# Fitting a helical minibinder to an aromatic, acidic site on lipoate–protein ligase

Exposed phenylalanines and a proline offer a binder nonpolar surface to bury, but on this target they lie among acidic side chains that are costly to take out of water. A binder has to cover the rings while leaving the carboxylates either solvated or paired. The target is a lipoate–protein ligase from Alcaligenes, possibly a single domain of it, and the binder is a 94-residue minibinder. All structures and outcomes here are in silico predictions, drawn from a model's assessment of the interface rather than from measurement.

Target sequence: MHAEYKVPGGKLVVIDLDVKDHMIEQARLSGDFFLEPPEALSLINQALQGLSVNSSAEEIAAHVSRALPKDIEMFGLDPQAIGVVVRRALA

Starting binder sequence: SLEGARRELREFLMNGFRLLLDAIVDPGSSRARKDKAVRLAGRVGAYIITDFPDLRPTVLDETREAIEKMEKRGEINEALIEVLAELEEIAANN

A model of the two together, with the target as the first chain:
């Protein structure tokens, strides 16, 4: 499953999902954004694993936000954008 | 592999650095967006030139080019000029 979202005032965010048994089995986030430290990308992808395909964009965003350390820096991306693009891929 | 992972990190950091400089140069960026991009560019630039010394000329030259592009249109970003000075100092001491 694949979706793209152009963040308002920002750049392209891309998600690829593998779904099994009504849950996200694997997620790969990519696009024109920067994360500090770079390991934050794998943390986001891991946080998306196991989420229900019926999760709302808001529920997805909140879950990702909770899974990340508070000192992560995001540029061109935020948890809300992740919720939007993942919800699009699941539609 | 450790070599493959290091190569991927190098590319990710350089692409991120360029994305940050592009945001600083973009006249469409808000002041808040530019300020955040300058702060991150300083941190990422320092990391790159410390861990990947062969990229020092590239990082310094691209930072100078960003400053020059902005100056050509009458824009002075003092924080980015300070970042360049800091990166030059780090490069000189390593």
């Amino acid at each position: 499953m694949h979706a793209e979202y152009k963040v308002p005032g920002g750049k392209l965010v891309v998600i690829d999902l593998d779904v099994k048994d009504h849950m996200i089995e694997q997620a790969r986030l990519s696009g024109d954004f920067f994360l500090e430290p770079p390991e934050a990308l794998s943390l986001i992808n891991q946080a998306l694993q196991g989420l229900s395909v019926n999760s709302s964009a808001e529920e997805i965003a909140a879950h990702v936000s909770r899974a990340l350390p508070k000192d992560i820096e995001m540029f061109g991306l935020d948890p809300q954008a992740i919720g939007v693009v993942v919800r699009r891929a699941l539609a | 592999s450790l070599e493959g992972a290091r190569r991927e990190l190098r590319e990710f950091l350089m692409n991120g650095f360029r994305l940050l400089l592009d945001a600083i140069v973009d006249p469409g960026s808000s002041r808040a967006r530019k300020d955040k991009a300058v702060r991150l560019a300083g941190r990422v630039g320092a990391y790159i030139i410390t861990d990947f010394p062969d990229l020092r000329p590239t990082v310094l030259d691209e930072t100078r080019e960003a400053i020059e592009k902005m100056e050509k249109r009458g824009e002075i970003n003092e924080a980015l000029i300070e970042v360049l000075a800091e990166l030059e100092e780090i490069a000189a001491n390593n």

Binder helix 1 lays nonpolar side chains across target Pro38, Phe34 and Phe75. Helix 2 helps cover the same phenylalanines, which sit on strands, and forms salt bridges with target Glu36 and Glu73. Each design is made from and compared with the reference, the best design so far, which at first is the starting binder. Replacements are always in the binder.

## 1. Position 9

Changing leucine 9 to methionine leaves predicted binding essentially unchanged. Either side chain reaches from helix 1 to target Pro38, suggesting that both supply adequate nonpolar cover for the proline ring. The starting binder remains the reference.

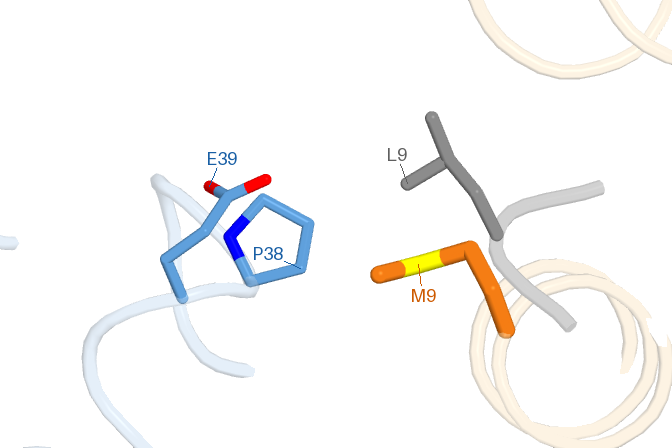
Leucine 9 to methionine near target Pro38 and Glu39, with the old side chain gray, the new one orange and target residues blue. In every panel, a dashed line is a polar contact in that particular model; the text follows the consensus of the predictions, so the two can differ.

## 2. Positions 37 and 39

Alanine 37 to arginine, with arginine 39 to threonine, is strongly disfavored by the calculation. On helix 2 of the reference, Ala37 lies against target Phe75 and Arg39 pairs with target Glu73. The variant cannot be placed reliably, but crowding the ring with a long charged residue and removing a salt bridge are both plausible costs.

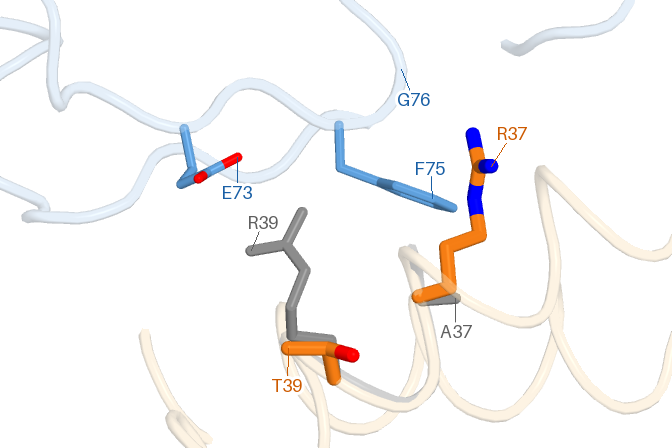
Alanine 37 to arginine and arginine 39 to threonine, overlaid on the reference pose beside target Glu73, Phe75 and Gly76.

## 3. Positions 33 and 44

With arginine 33 to valine and valine 44 to isoleucine, predicted binding is reduced. The original helix 2 residues touch target Phe75 and Phe34, respectively, and the new contacts are uncertain. Valine may lack the reach of arginine, or isoleucine may take up too much room.

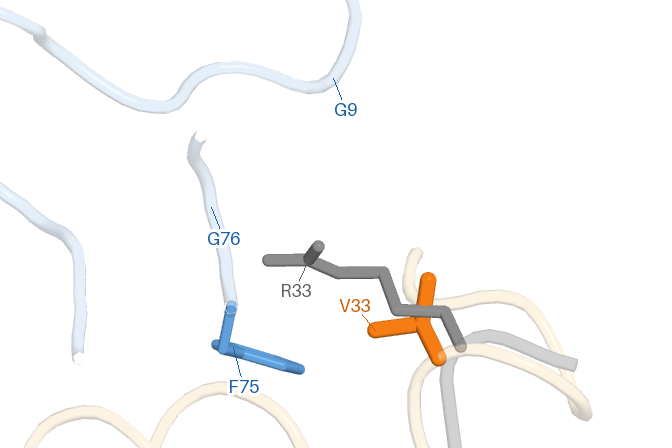
Arginine 33 to valine, shown with target Gly9, Phe75 and Gly76.

## 4. Positions 9 and 43

Combining leucine 9 to methionine with arginine 43 to lysine is predicted to strengthen binding greatly. Binder Met9 keeps the contact with target Pro38. On helix 2, Arg43 forms salt bridges to target Glu36 and Glu73, whereas Lys43 simply rests against Glu36. Elsewhere, binder Phe12 gains target Phe33 and Leu41, and binder Asn15 makes a hydrogen bond to the backbone of target Gly31.

Because Met9 alone is neutral, the gain points to Lys43, by itself or together with methionine. Removing the broad guanidinium group may let helix 1 settle more closely, outweighing the lost salt bridges. This design becomes the reference.

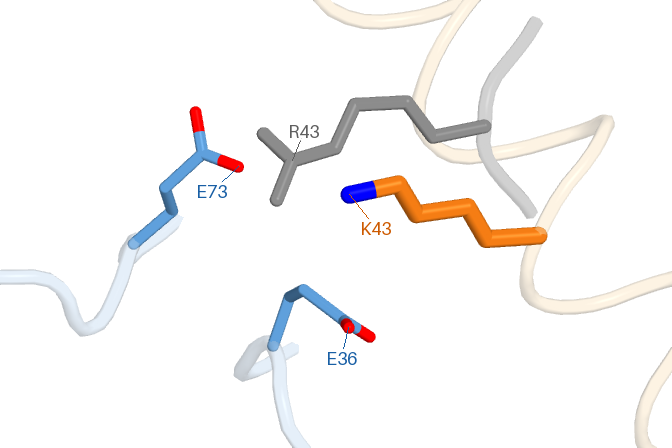
Arginine 43 to lysine, shown with target Glu36 and Glu73.

## 5. Positions 20 and 47

The design carrying leucine 20 to tyrosine and tyrosine 47 to phenylalanine underperforms badly in silico. In the reference, Leu20 on helix 1 meets target Phe75, while Tyr47 on helix 2 lies against target Glu36 and Pro38 and hydrogen bonds to that glutamate. Phenylalanine lacks the hydroxyl for this bond, and Tyr20 may crowd the target ring. Without a dependable pose, both explanations are tentative.

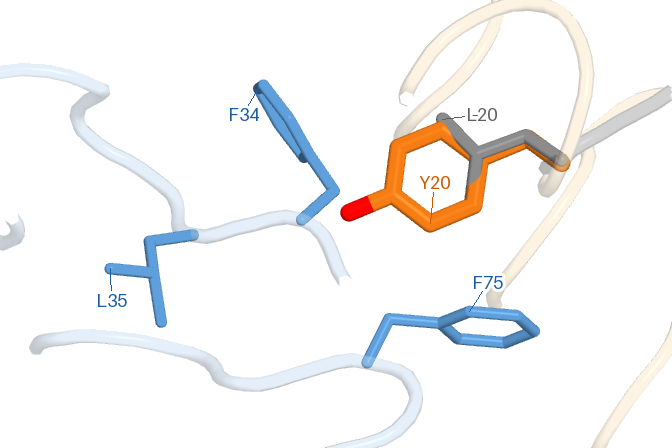
Leucine 20 to tyrosine, overlaid on the reference pose with target Phe34, Leu35 and Phe75.

## 6. Position 47

Tyrosine 47 to leucine is computed to be highly unfavorable. Leucine keeps none of the tyrosine's contacts with target Glu36 and Pro38, and the binder shifts. Its Met9 leaves target Pro38 and its Phe12 leaves target Phe33 and Leu35. New contacts, including a hydrogen bond from binder Asn15 to target Asp32, do not compensate. This single replacement suggests that reach and a polar tip at position 47 help hold both helices in place.

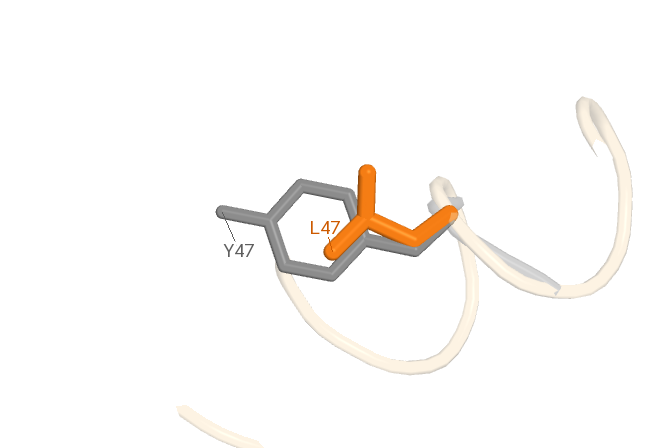
Tyrosine 47 to leucine, with the old binder overlaid on the new pose and no target residue near enough to draw.

## 7. Position 43

Predicted binding falls sharply on changing lysine 43 to valine. The contact with target Glu36 disappears and the binder moves, pairing its Arg33 with target Glu73 while Met9 and Phe12 lose the same contacts as in design 6. Valine is short, uncharged and a poor helix former, so lysine's length and charge probably suit this acidic spot better.

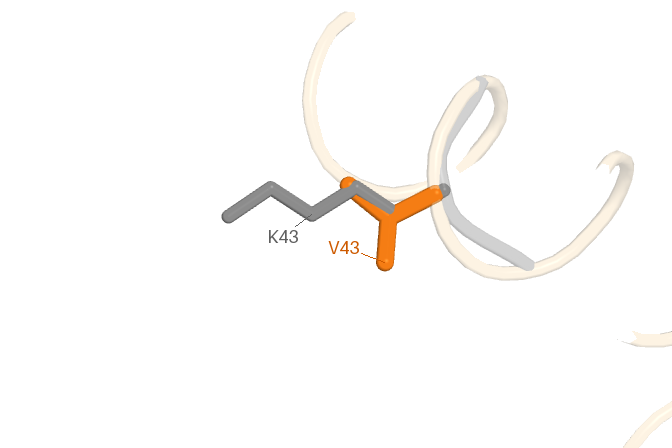
Lysine 43 to valine, with the old binder overlaid on the new pose and no target residue within drawing range.

## 8. Positions 43 and 47

Lysine 43 to alanine plus tyrosine 47 to glycine is predicted to weaken binding greatly. Neither small residue maintains contact with the target, so both positions let go of target Glu36. The binder again slides, at the expense of its Met9 and Phe12 contacts. This agrees with the single replacements at these positions, and glycine may also loosen helix 2.

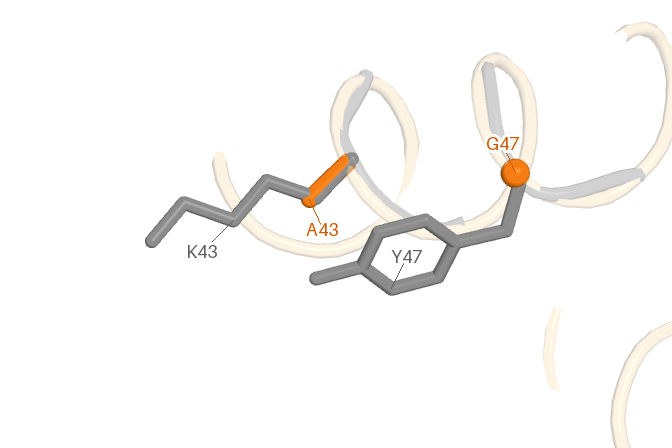
Lysine 43 to alanine and tyrosine 47 to glycine, with the old binder overlaid on the new pose and no target residue close enough to show.

## 9. Positions 36 and 47

Together, lysine 36 to isoleucine and tyrosine 47 to histidine are disfavored by the calculation. On helix 2, Ile36 retains target Phe75 and adds target Glu36 and Glu73, but cannot reproduce lysine's hydrogen bond to the backbone of target Met74. Binder His47 finds no lasting partner, and Phe12 loses target Phe33, Leu35 and Leu41. Hydrocarbon beside carboxylates is probably a poor exchange for hydrogen bonds.

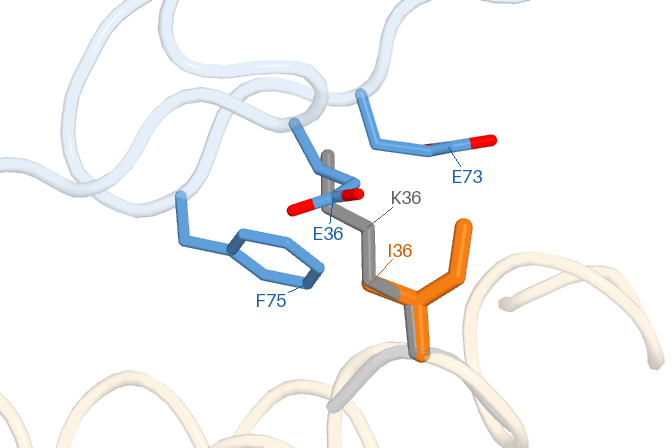
Lysine 36 to isoleucine near target Glu36, Glu73 and Phe75, with the old binder overlaid on the new pose.

## 10. Positions 39 and 47

Changing arginine 39 to lysine and tyrosine 47 to lysine greatly reduces predicted binding. Neither lysine engages the target steadily, so the salt bridge to target Glu73 and the hydrogen bond to target Glu36 both vanish. The pose shifts, and binder Met9 and Phe12 lose contacts. Extra positive charge seems insufficient at an acidic site unless it is positioned to meet a partner.

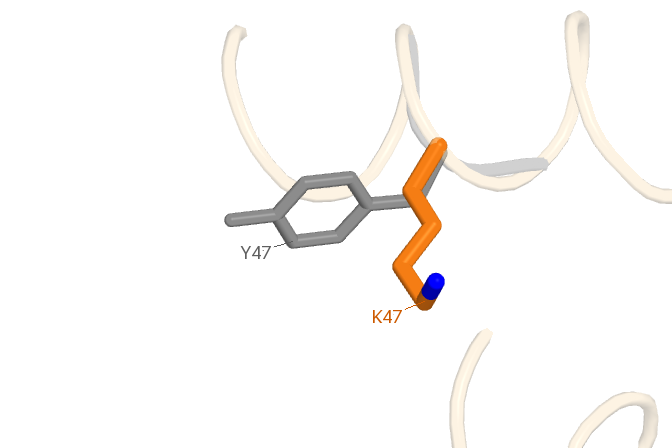
Tyrosine 47 to lysine, with the old binder overlaid on the new pose and no target residue near enough to draw.

## 11. Positions 39 and 44

Arginine 39 to lysine, now with valine 44 to methionine, underperforms by a wide margin in silico. Binder Lys39 again fails to pair with target Glu73. Binder Met44 still touches target Phe34, but in a displaced pose that costs helix 1 contacts. Lysine may lack arginine's reach, or methionine may push the helix outward, and this design cannot separate the two.

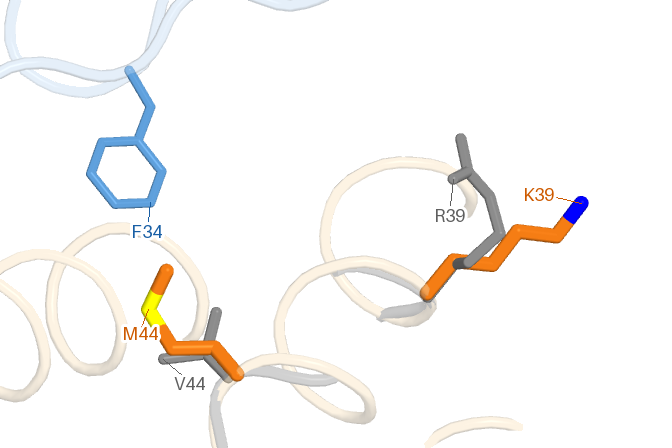
Arginine 39 to lysine and valine 44 to methionine, with target Phe34 and the old binder overlaid on the new pose.

## 12. Positions 15 and 44

The pairing of asparagine 15 to tyrosine with valine 44 to glutamine is computed to be very unfavorable. No trustworthy pose emerges, so only the old contacts offer clues. Helix 1 gives up the small amide that bonds to the backbone of target Gly31, while helix 2 acquires a longer, polar residue where valine meets target Phe34.

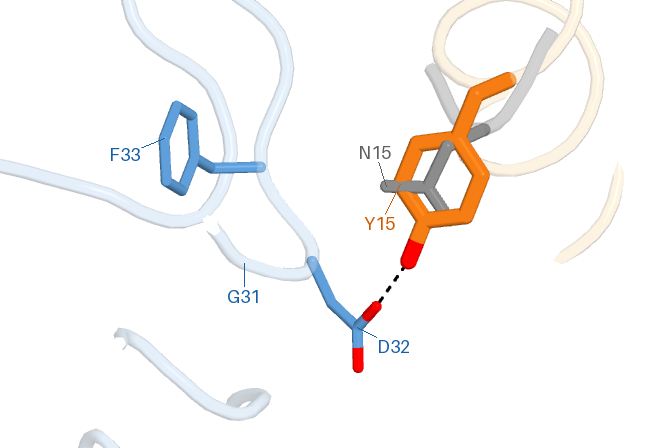
Asparagine 15 to tyrosine, shown with target Gly31, Asp32 and Phe33.

## 13. Positions 20 and 23

With leucine 20 to phenylalanine and alanine 23 to isoleucine, predicted binding is much reduced. Both original helix 1 residues sit against target Phe75, and the variant's placement is unresolved. Larger nonpolar groups help when there is a gap to fill, and the space around this ring may already be full.

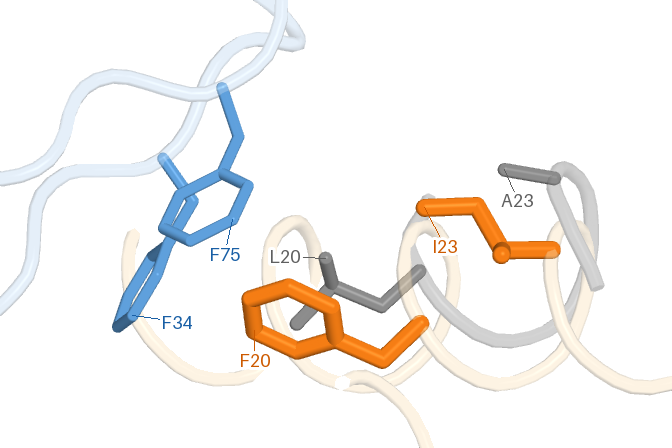
Leucine 20 to phenylalanine and alanine 23 to isoleucine, shown with target Phe34 and Phe75.

## 14. Positions 33 and 37

Arginine 33 to lysine with alanine 37 to serine is heavily disfavored by the calculation. Binder Lys33 preserves the contact with target Phe75, but Ser37 only grazes the ring that alanine lies against. A hydroxyl may be unwelcome in this nonpolar spot, although such modest contact changes do not fully explain so large a loss.

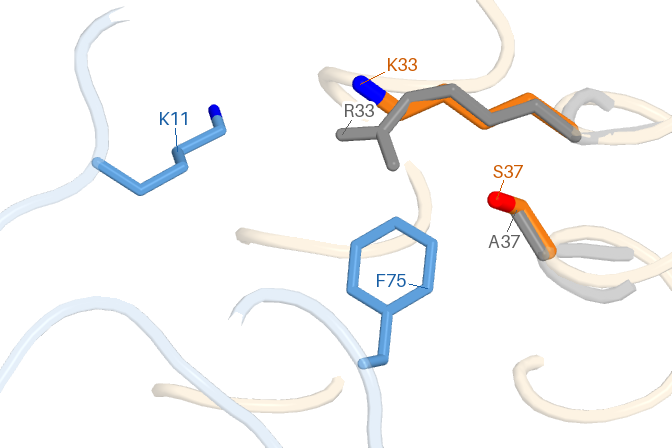
Arginine 33 to lysine and alanine 37 to serine, shown with target Lys11 and Phe75.

## 15. Positions 13 and 16

Leucine 13 to isoleucine and glycine 16 to tyrosine are jointly predicted to weaken binding severely. On helix 1 of the reference, Leu13 spans target Phe34 and Pro38, and Gly16 just brushes that phenylalanine. The new arrangement is uncertain. Tyrosine may occupy room the target ring needs, and isoleucine's branch near the backbone may fit less well.

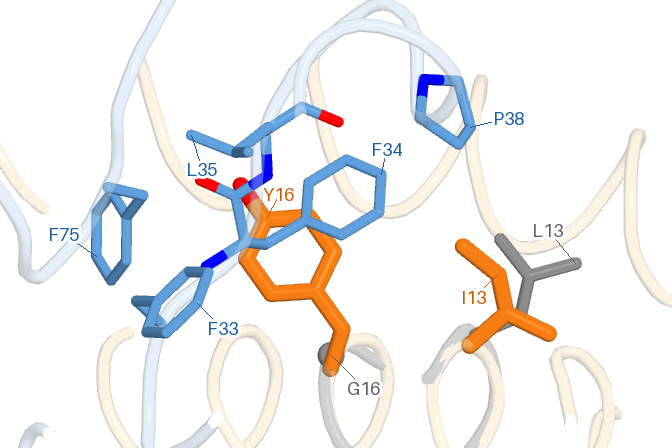
Leucine 13 to isoleucine and glycine 16 to tyrosine, overlaid on the reference pose with target Phe33, Phe34, Leu35, Pro38 and Phe75.

## 16. Position 44

Valine 44 to alanine outperforms the reference in silico. The smaller side chain still meets target Phe34, and binder Leu40 now joins it there. Binder Lys43 gains a salt bridge to target Glu36, although binder Arg33 comes near the like charge of target Lys11.

Trimming the side chain probably lets helix 2 seat more closely. That reading also fits the unfavorable designs containing the larger isoleucine, methionine or glutamine here, though each has a second replacement. Ala44 joins Met9 and Lys43 in the reference.

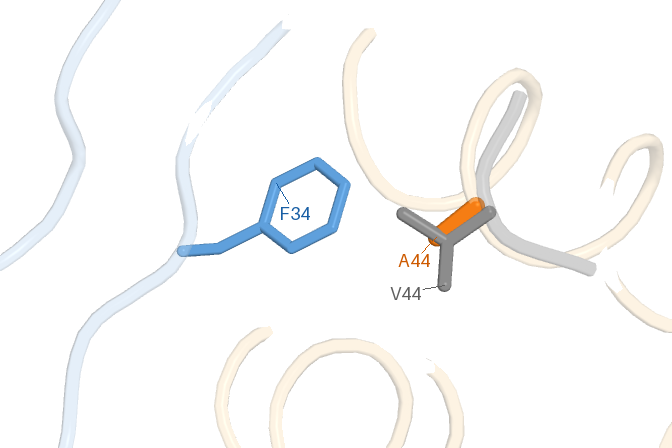
Valine 44 to alanine, shown with target Phe34.

## 17. Positions 19 and 47

On changing leucine 19 to valine and tyrosine 47 to arginine, predicted binding is improved. Val19 on helix 1 keeps target Asp32 and Phe75 but no longer reaches target Phe33. Binder Arg47 exchanges the tyrosine's contacts for a salt bridge with target Glu39. The close approach of binder Arg33 to target Lys11 disappears, as does the salt bridge from binder Lys43 to target Glu36.

Arginine may provide another long, polar anchor, although neither replacement is tested alone. Both are carried into the reference.

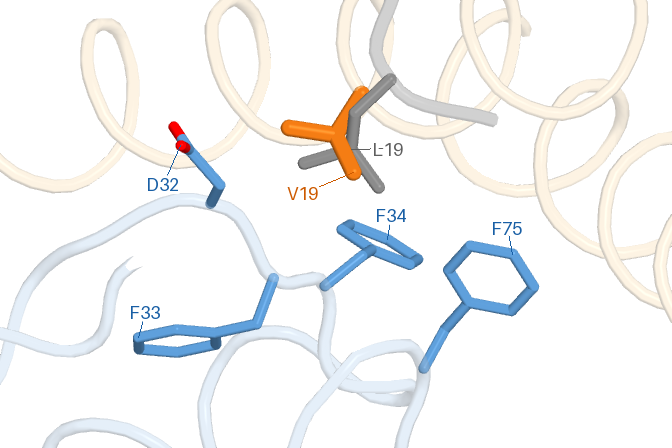
Leucine 19 to valine, shown with target Asp32, Phe33, Phe34 and Phe75.

## 18. Positions 13 and 47

Leucine 13 to isoleucine with arginine 47 to asparagine is computed to be strongly unfavorable. Binder Ile13 loses hold of target Phe34 and Pro38, and Asn47 does not replace the salt bridge to target Glu39. In the shifted pose, binder Asn15 bonds to target Asp32, but binder Phe12 leaves target Phe33 and Phe34. Either the altered branching or the shortened polar side chain could be responsible, and the reference stands.

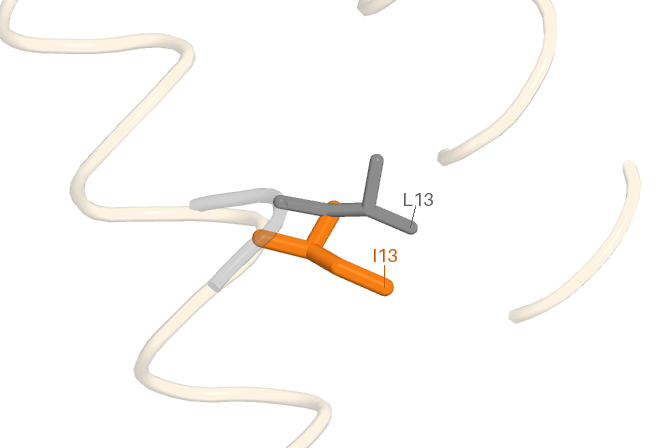
Leucine 13 to isoleucine, with the old binder overlaid on the new pose and no target residue close enough to show.

## What the predictions favor

The best design overall is design 17, which carries Met9, Val19, Lys43, Ala44 and Arg47. Its interface is modelled with confidence, and its predicted binding is far better than that of the starting binder.

Final binder sequence: SLEGARREMREFLMNGFRVLLDAIVDPGSSRARKDKAVRLAGKAGARIITDFPDLRPTVLDETREAIEKMEKRGEINEALIEVLAELEEIAANN

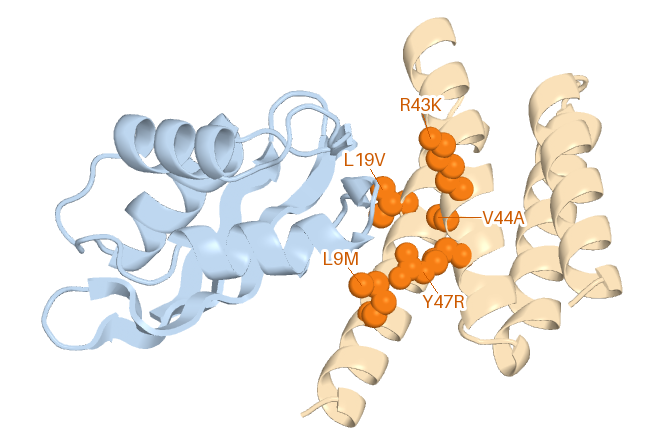
The whole final complex, with the target pale blue, the binder pale orange and side chains that differ from the start as orange spheres.

The predictions favor a close nonpolar fit around the target's rings. Binder Phe12 spreads over target Phe33, Phe34, Leu35, Pro38 and Leu41, supported by binder Leu13 and by methionine or leucine at position 9. Target Phe75 is enclosed by binder Val19, Leu20, Ala23, Ala37 and Leu40, along with the long side chains of Arg33 and Lys36. A small residue is favored at binder position 44 and, on the weaker evidence of paired replacements, at 16, 23 and 37.

Around this core, the calculation favors polar groups that reach specific partners. Binder Asn15 and Lys36 hydrogen bond to the target backbone, binder Arg39 pairs with target Glu73, and binder Lys43 lies along target Glu36. Binder position 47 is best served by a long side chain with a hydrogen-bonding tip, either tyrosine toward target Glu36 or arginine toward target Glu39.

The predictions argue against added bulk or polarity beside target Phe34 and Phe75, and against short side chains at binder positions 43 and 47. They also disfavor new salt bridges that come at the price of pulling binder Met9 and Phe12 away from their nonpolar partners.